# Mutating a minibinder against a Bacillota LytTR-type domain

The target, an HTH LytTR-type domain-containing protein from Bacillota: MKVEIQKVNSYEEEQALLRVVKVTESVQTAVNALENSDPAITARSNGETLLCPIDKIYYIESVDKRTFVYTKDNCLEVQYRLYELENTLSRNFFRAAKAMIINMRKIKSVRAELNGRMTAELLNGERVIIARTYVKELKERLGL

The starting minibinder, 63 residues long: SLFDLAEDFQNADVSPAVKDEFQREQMERLDMDSPEELQEFAGRNPLRFRQYARVFLQERGLL

Predicted complex (target, then binder):
Amino acid sequence: MKVEIQKVNSYEEEQALLRVVKVTESVQTAVNALENSDPAITARSNGETLLCPIDKIYYIESVDKRTFVYTKDNCLEVQYRLYELENTLSRNFFRAAKAMIINMRKIKSVRAELNGRMTAELLNGERVIIARTYVKELKERLGL
Amino acid sequence: SLFDLAEDFQNADVSPAVKDEFQREQMERLDMDSPEELQEFAGRNPLRFRQYARVFLQERGLL
Repeated sequence: MKVEIQKVNSYEEEQALLRVVKVTESVQTAVNALENSDPAITARSNGETLLCPIDKIYYIESVDKRTFVYTKDNCLEVQYRLYELENTLSRNFFRAAKAMIINMRKIKSVRAELNGRMTAELLNGERVIIARTYVKELKERLGL
Repeated sequence: SLFDLAEDFQNADVSPAVKDEFQREQMERLDMDSPEELQEFAGRNPLRFRQYARVFLQERGLL
């Protein structure tokens, strides 16, 4: 079987097409492996290398040129810049400020502020500010 | 106090001047008008606040 791999720009664009005469046991095993794949990013914590499942990320913040991913109750460092993550993560990840990307699936509620910003309360009780220049796009994505 | 929310300040044995610098730097970066805003932020966002303290101390060779 000939296999081609083409790089895409986001996980939402990932797809596989298998052109086969018959679905053999080996083909079905490959299909099961592809369908059970959980996308993750590589992170560092306490000298260890970890795999962070993307669906566990609440938000991503840049602090002093270092990039941190935050889960429900943990923080992990990654070796990617925010613009790289913005380009490769799913559409659920939204640039909320110069230094912040949020996972919209982790938003519990949003509230408009008097200064044109918004505050998002996340499912773990944390709050993130959406900077004024990003508010319009967030409203469009939430159907507001 | 604010610095009780970040154990790295306790473990790093830092001077009051370093603590004052950290407070000023975070207030400026986060566009906060008062130390009370930073205190409220730290209580609301313990993971972020602890990470800010860690980054600050590491960049200064204190951690």

The site is mostly beta strand. It presents aromatic and nonpolar side chains (Tyr59, Val63, Phe68, Tyr70, Cys75) alongside acidic Glu61, Asp64 and Asp73 and basic Arg66, Arg117 and Arg127. The starting binder lays its third helix across this surface, using Leu47, Arg48, Gln51, Tyr52, Val55, Gln58 and Glu59, while Arg44 on its second helix sits near the target's Arg127.

Every structure and binding effect here comes from computational prediction, with nothing measured. Each step mutates the current lead, the best design so far, and is compared with it.

## 1. p.Leu47Val + p.Tyr52Leu

Predicted affinity rises, and this variant becomes the current lead. On the binder's third helix, Val47 keeps leucine's packing against the target's Tyr70, Asp73 and Asn74. Leu52 gives up tyrosine's hydrogen bond and packing with target Glu61 but still rests on Val63.

Elsewhere, binder Asp31 gains a salt bridge to Arg117, Asn45 hydrogen-bonds to the Arg127 backbone, and Gln51 reaches Tyr70, while Val55 leaves Asp64. The smaller side chains may let the binder settle better, though neither mutation can be credited alone.

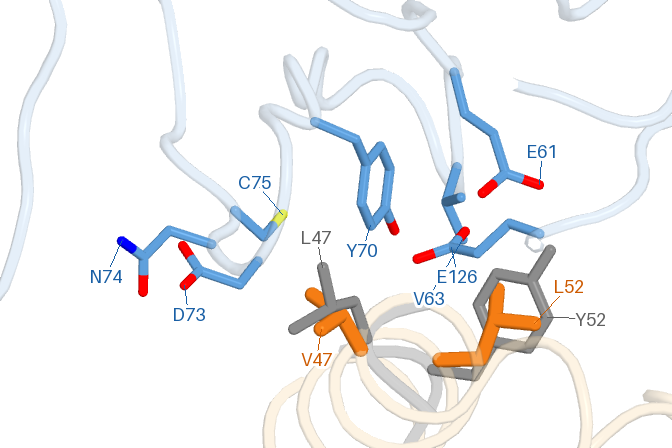
p.Leu47Val + p.Tyr52Leu near target Glu61, Val63, Tyr70, Asp73 and Asn74, with old side chains gray, new ones orange and target residues blue. In every panel, a dashed line is a polar contact in that particular model; a bond that most other predictions lack is treated as absent in the text.

## 2. p.Leu52Asn + p.Glu59Tyr

Predicted affinity falls sharply. Leu52 packs on the target's Val63, whereas the polar Asn52 only grazes Glu61, Val63 and Tyr70. Tyr59, late in the binder's third helix, still packs on target Asp64 and removes glutamate's like charge. That relief ought to help, so the lost hydrophobic contact is the likelier cause.

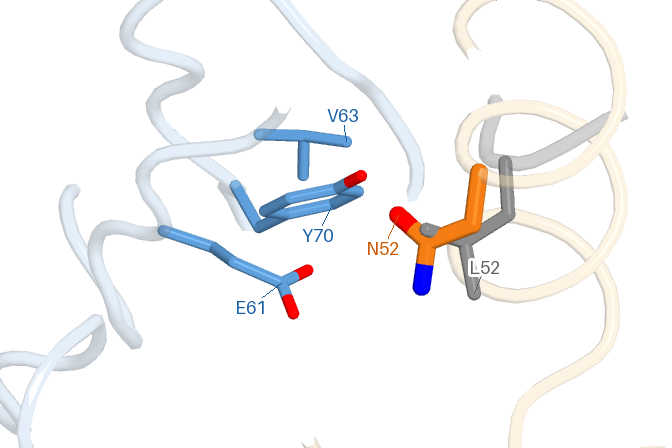
p.Leu52Asn beside target Glu61, Val63 and Tyr70.

## 3. p.Val47Glu + p.Arg48Tyr + p.Glu59Gln

This combination brings a large fall in predicted affinity, and no reliable pose emerges. In the current lead, binder Arg48 packs against the target's Tyr59 and Tyr70 and forms a salt bridge with Glu61, which tyrosine cannot do. Glu47 would also bring a negative charge near target Asp73. Either could outweigh neutralizing position 59.

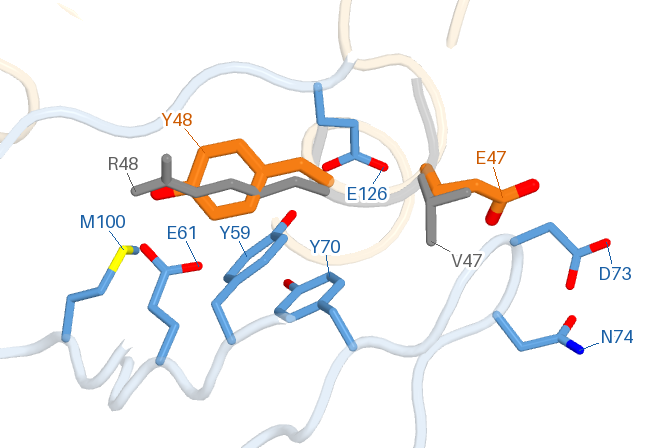
p.Arg48Tyr and p.Val47Glu overlaid on the earlier pose, with target Tyr59, Glu61, Tyr70 and Asp73.

## 4. p.Val47Ala + p.Val55Leu

Here predicted affinity falls. Ala47 still touches the target's Tyr70 but no longer reaches Asp73 or Asn74. Leu55 keeps valine's partners, Val63 and Phe68. The binder also loses Leu52's packing on Val63 and Gln58's hydrogen bond to Arg66, although its Glu25 escapes the like charge of Asp64. The pair may shift the third helix enough to loosen neighboring contacts.

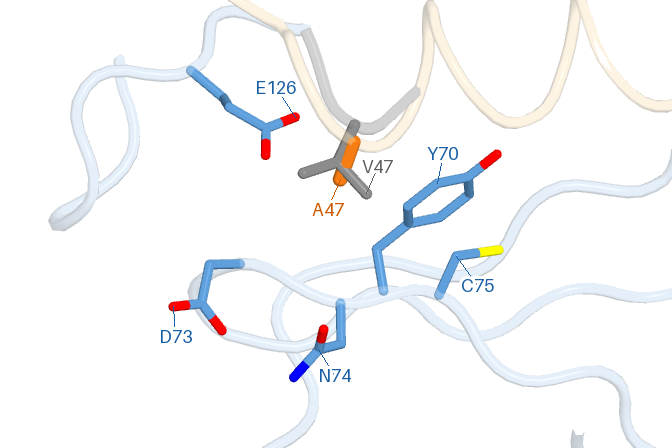
p.Val47Ala near target Tyr70, Asp73 and Asn74.

## 5. p.Arg44Lys + p.Arg48Asn

The result is a steep fall in predicted affinity. Lys44, like arginine, packs on the target's Arg127 despite the shared positive charge. Asn48 hydrogen-bonds to target Tyr59 and Glu61 and packs on Tyr70, but loses the salt bridge and the packing on Tyr59.

Binder Arg29 picks up a salt bridge to Glu61, Glu37 gains one to Arg117, and Val55 touches Asp64. These apparently cannot replace a long, charged side chain at position 48.

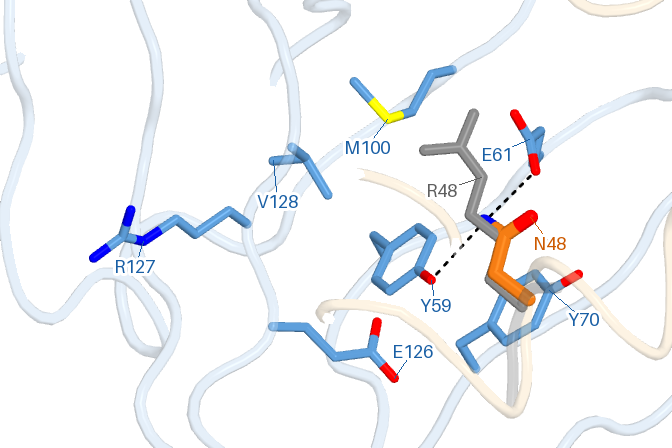
p.Arg48Asn among target Tyr59, Glu61 and Tyr70.

## 6. p.Arg29Glu + p.Leu30Trp + p.Arg44Met

Predicted affinity falls a long way. On the binder's first helix, Arg29 lies loosely by the target's Glu61, Val63 and Asp64, while Glu29 merely brushes Ala99. Trp30 makes a backbone hydrogen bond with Arg117, which leucine hardly reaches, and Met44 packs on Arg127 without repulsion.

Binder Asp31 loses its salt bridge to Arg117 as Glu37 gains one. Reversing a charge beside the target's acidic residues is a plausible cost, but the contacts leave the cause open.

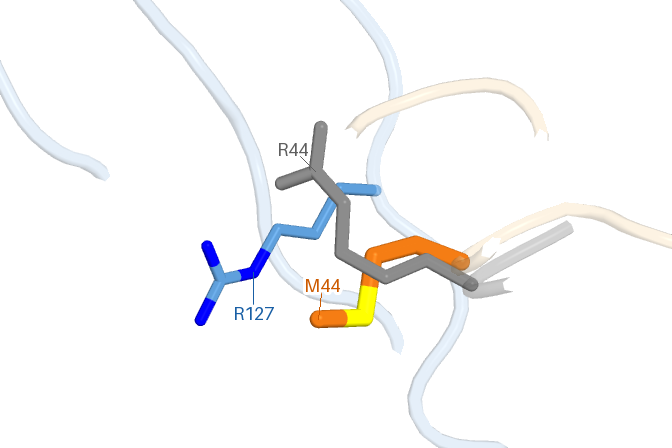
p.Arg44Met against target Arg127.

## 7. p.Arg44Glu + p.Gln58Tyr

With this pair, predicted affinity falls heavily. Glu44 turns the repulsion with the target's Arg127 into a salt bridge, though arginine's packing there is gone. On the third helix, Tyr58 loses glutamine's hydrogen bond to target Arg66 and makes only faint contact. Those losses may explain the result, and an attractive new charge pair clearly does not guarantee a better prediction.

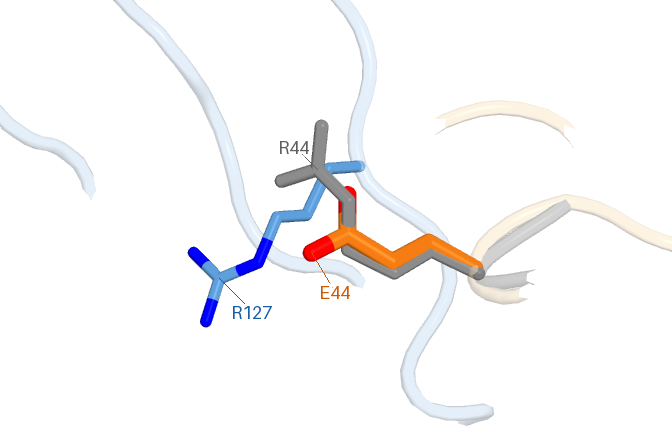
p.Arg44Glu next to target Arg127.

## 8. p.Asn45Glu + p.Arg48Leu + p.Gln51Met

Predicted affinity falls sharply, and the binder cannot be placed with confidence. In the current lead, Asn45, in the loop before the third helix, packs on the target's Glu126 and hydrogen-bonds to the Arg127 backbone. Glutamate would put one acid beside another. Leu48 cannot pair with Glu61, and Met51 alters the side chain lying on Phe68, Tyr70 and Cys75. Any of these could contribute.

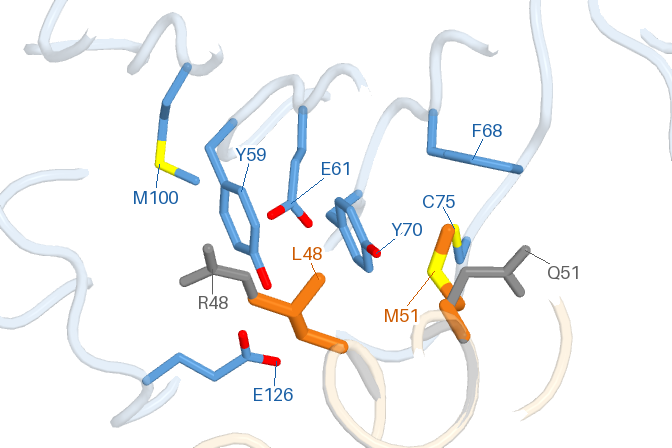
p.Arg48Leu and p.Gln51Met overlaid on the earlier pose, with target Glu61, Phe68, Tyr70 and Cys75.

## 9. p.Val47Gly + p.Arg48Pro + p.Gln51Ser

A large fall in predicted affinity follows, with no dependable model of the complex. All three original side chains pack on the target's Tyr70, and the replacements offer much less to pack with. Glycine and proline may also destabilize the start of the binder's third helix.

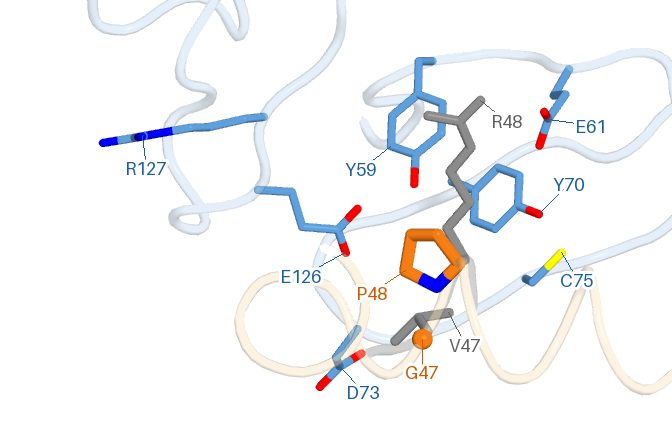
p.Arg48Pro and p.Val47Gly overlaid on the earlier pose, near target Tyr59, Glu61, Tyr70 and Asp73.

## 10. p.Arg29Gln + p.Val47Ala + p.Gln58Lys

Predicted affinity falls far below that of the current lead, and the pose is uncertain. Ala47 shortens a packing side chain, as in step 4, and Gln29 removes a positive charge near the target's Glu61. Lys58 would face the positive Arg66 where glutamine makes a hydrogen bond. Several separate costs may be adding up.

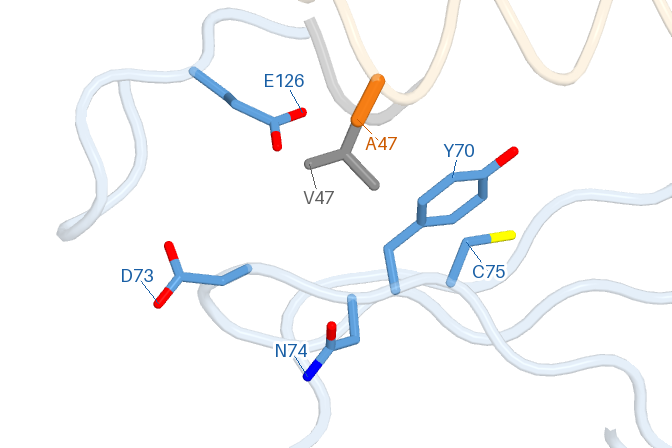
p.Val47Ala with target Tyr70, Asp73 and Asn74.

## 11. p.Arg48Lys + p.Leu52Pro + p.Gln58Gly

Again predicted affinity falls steeply, without a trustworthy pose. Lys48 keeps the charge but lacks arginine's flat guanidinium group, which suits aromatic neighbors. Pro52 replaces the leucine on target Val63 and probably disrupts the helix, while Gly58 has no side chain to offer Arg66. With such drastic companions, lysine cannot be judged here.

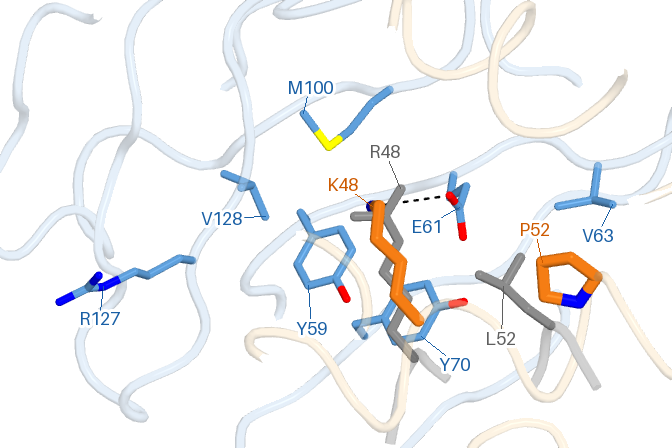
p.Arg48Lys and p.Leu52Pro near target Tyr59, Glu61, Val63 and Tyr70.

## 12. p.Asn45Tyr + p.Val47Ile + p.Arg48Ser

These mutations make predicted affinity fall sharply and leave the binding mode unresolved. Ile47 is a modest change beside the target's Tyr70, so the other two are stronger suspects. Ser48 is short and uncharged, unable to reproduce the Glu61 salt bridge, and Tyr45 puts a bulky ring where asparagine bonds to the Arg127 backbone.

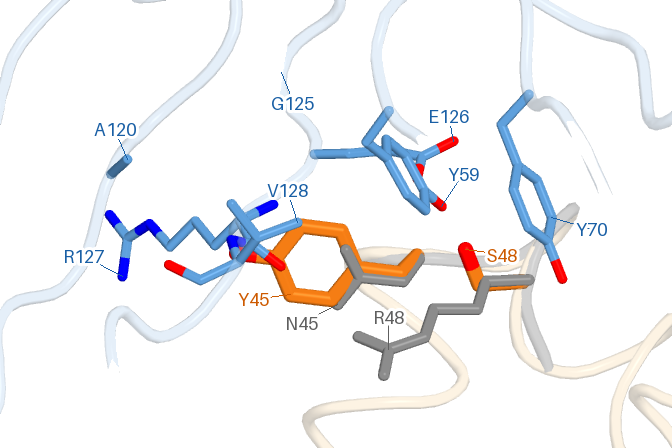
p.Arg48Ser and p.Asn45Tyr overlaid on the earlier pose, with target Tyr59, Tyr70, Glu126 and Arg127.

## 13. p.Val47Tyr + p.Arg48Lys + p.Val55Tyr

The fall in predicted affinity is large, and no convincing pose is found. Binder Val47 fits against the target's Tyr70, Asp73 and Asn74, and Val55 against Val63 and Phe68. Tyrosines at both positions could hold the helix off the sheet. Lys48 again comes with disruptive partners, so its own effect stays unknown.

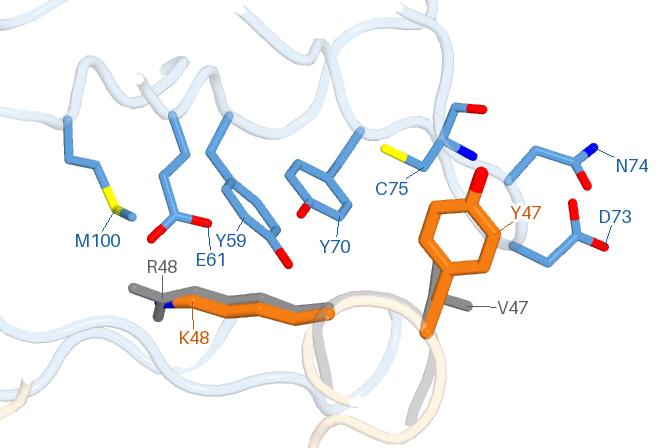
p.Arg48Lys and p.Val47Tyr overlaid on the earlier pose, with target Glu61, Tyr70, Asp73 and Asn74.

## 14. p.Arg48His + p.Glu59Asp

Predicted affinity falls markedly. His48 packs on the target's Tyr59, Glu61 and Tyr70, hydrogen-bonds to Glu61 and makes a backbone hydrogen bond with Glu126. Binder Val47 also engages Glu126, and Asn45 packs on Arg127. However, the Glu61 salt bridge is gone, and Asp59 keeps the repulsion with target Asp64 while losing the packing. As in step 5, neutral hydrogen bonds seem a poor substitute for Arg48's charge.

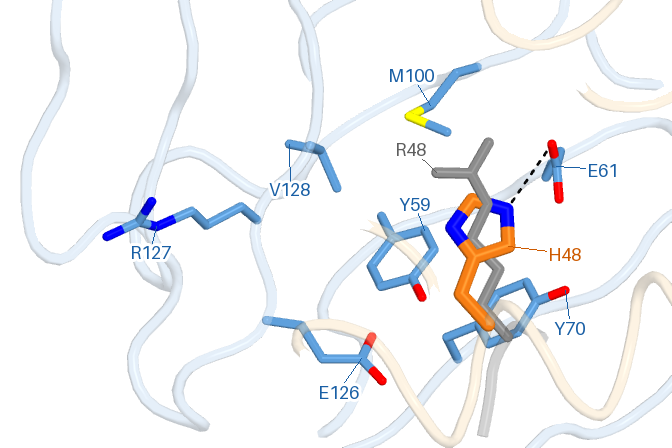
p.Arg48His among target Tyr59, Glu61, Tyr70 and Glu126.

## 15. p.Arg48Pro + p.Gln51Leu + p.Leu52Phe

This variant shows a severe fall in predicted affinity and cannot be positioned reliably. Pro48 removes the salt bridge to the target's Glu61 and may distort the helix. That could mask whatever Leu51 does against Phe68, Tyr70 and Cys75, or the larger Phe52 against Val63.

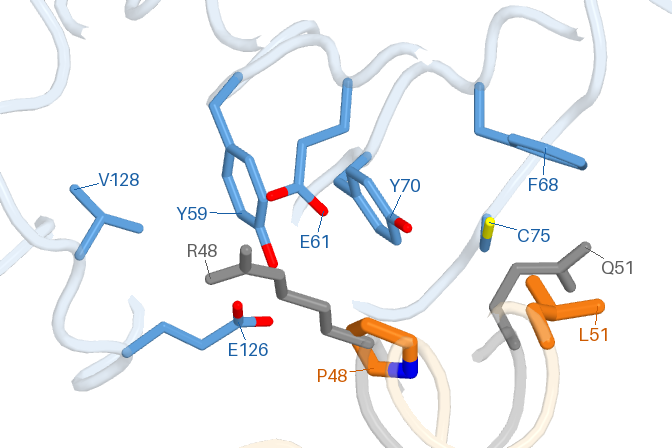
p.Arg48Pro and p.Gln51Leu near target Glu61, Phe68, Tyr70 and Cys75.

## 16. p.Leu30Asp + p.Arg44Gln + p.Glu59Lys

Predicted affinity rises, making this the current lead. Asp30 forms a backbone hydrogen bond with the target's Arg117, where leucine scarcely makes contact. Gln44 keeps the packing on Arg127 without the like charge. Lys59 still packs on Asp64 and converts repulsion into a salt bridge. Binder Arg29 also engages, with a salt bridge to Glu61, a hydrogen bond to the Ser62 backbone and packing on Val63.

Better charge matching with the central contacts intact is a reasonable explanation. No single mutation is isolated, and step 6 made similar gains at positions 30 and 44 yet fared poorly.

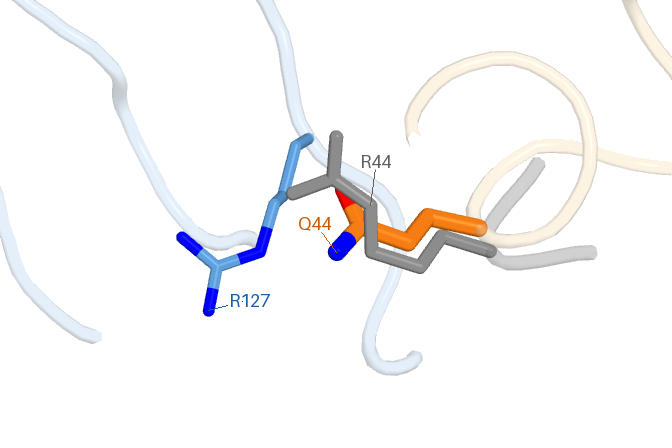
p.Arg44Gln against target Arg127.

## 17. p.Asn45Gln + p.Val55Ala + p.Gln58Arg

Against the new lead, predicted affinity falls sharply. Gln45 preserves asparagine's contacts with the target's Glu126 and Arg127. Ala55, however, loses valine's packing on Val63 and Phe68, and Arg58 trades the hydrogen bond to Arg66 for a like charge. These two look the likelier causes.

Binder Arg29 also leaves Val63, and Asp31 switches its salt bridge from Arg117 to Arg132. New packing by Phe41 on Val128 and Arg48 on Glu61 does not compensate.

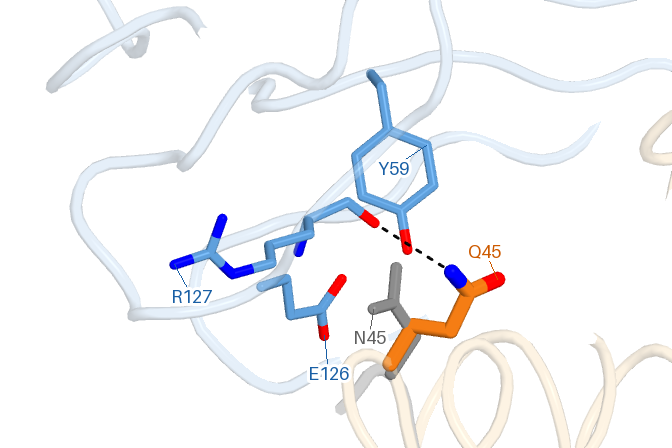
p.Asn45Gln near target Tyr59, Glu126 and Arg127.

## What the predictions favor

The best design comes from step 16 and carries p.Leu30Asp + p.Arg44Gln + p.Leu47Val + p.Tyr52Leu + p.Glu59Lys. Its modelled interface is confident, and its predicted affinity is far above that of the start.

Its sequence: SLFDLAEDFQNADVSPAVKDEFQREQMERDDMDSPEELQEFAGQNPVRFRQLARVFLQKRGLL

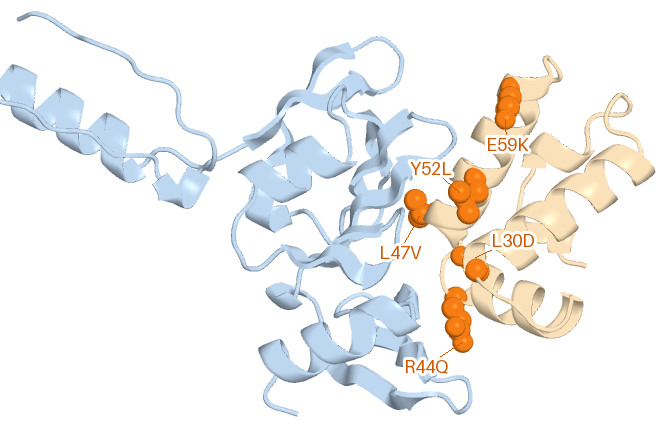
The final complex, with the target pale blue, the binder pale orange and side chains that differ from the start as orange spheres.

The predictions favor a third helix built around Arg48, which packs on the target's Tyr59 and Tyr70 while pairing with Glu61. Every variant replacing it does far worse, although each carries other mutations too. Around it, medium-sized side chains suit the sheet: Val47 on Tyr70 and Asn74, Gln51 on Phe68, Tyr70 and Cys75, Leu52 on Val63, and Val55 on Val63 and Phe68.

At the edges, the favored binder places positive Arg29 and Lys59 by the target's Glu61 and Asp64, and acidic Asp30, Asp31 and Glu37 by Arg117. Neutral amides serve elsewhere, with Gln58 bonding to Arg66, Gln44 packing on Arg127 and Asn45 bonding to its backbone. Binder Phe41 adds packing on Arg127 and Ile129.

The predictions argue against proline or glycine in the third helix, alanine or tyrosine in place of its valines, and a positive charge facing Arg66. They also discourage giving up central packing or the Arg48 salt bridge for new contacts elsewhere.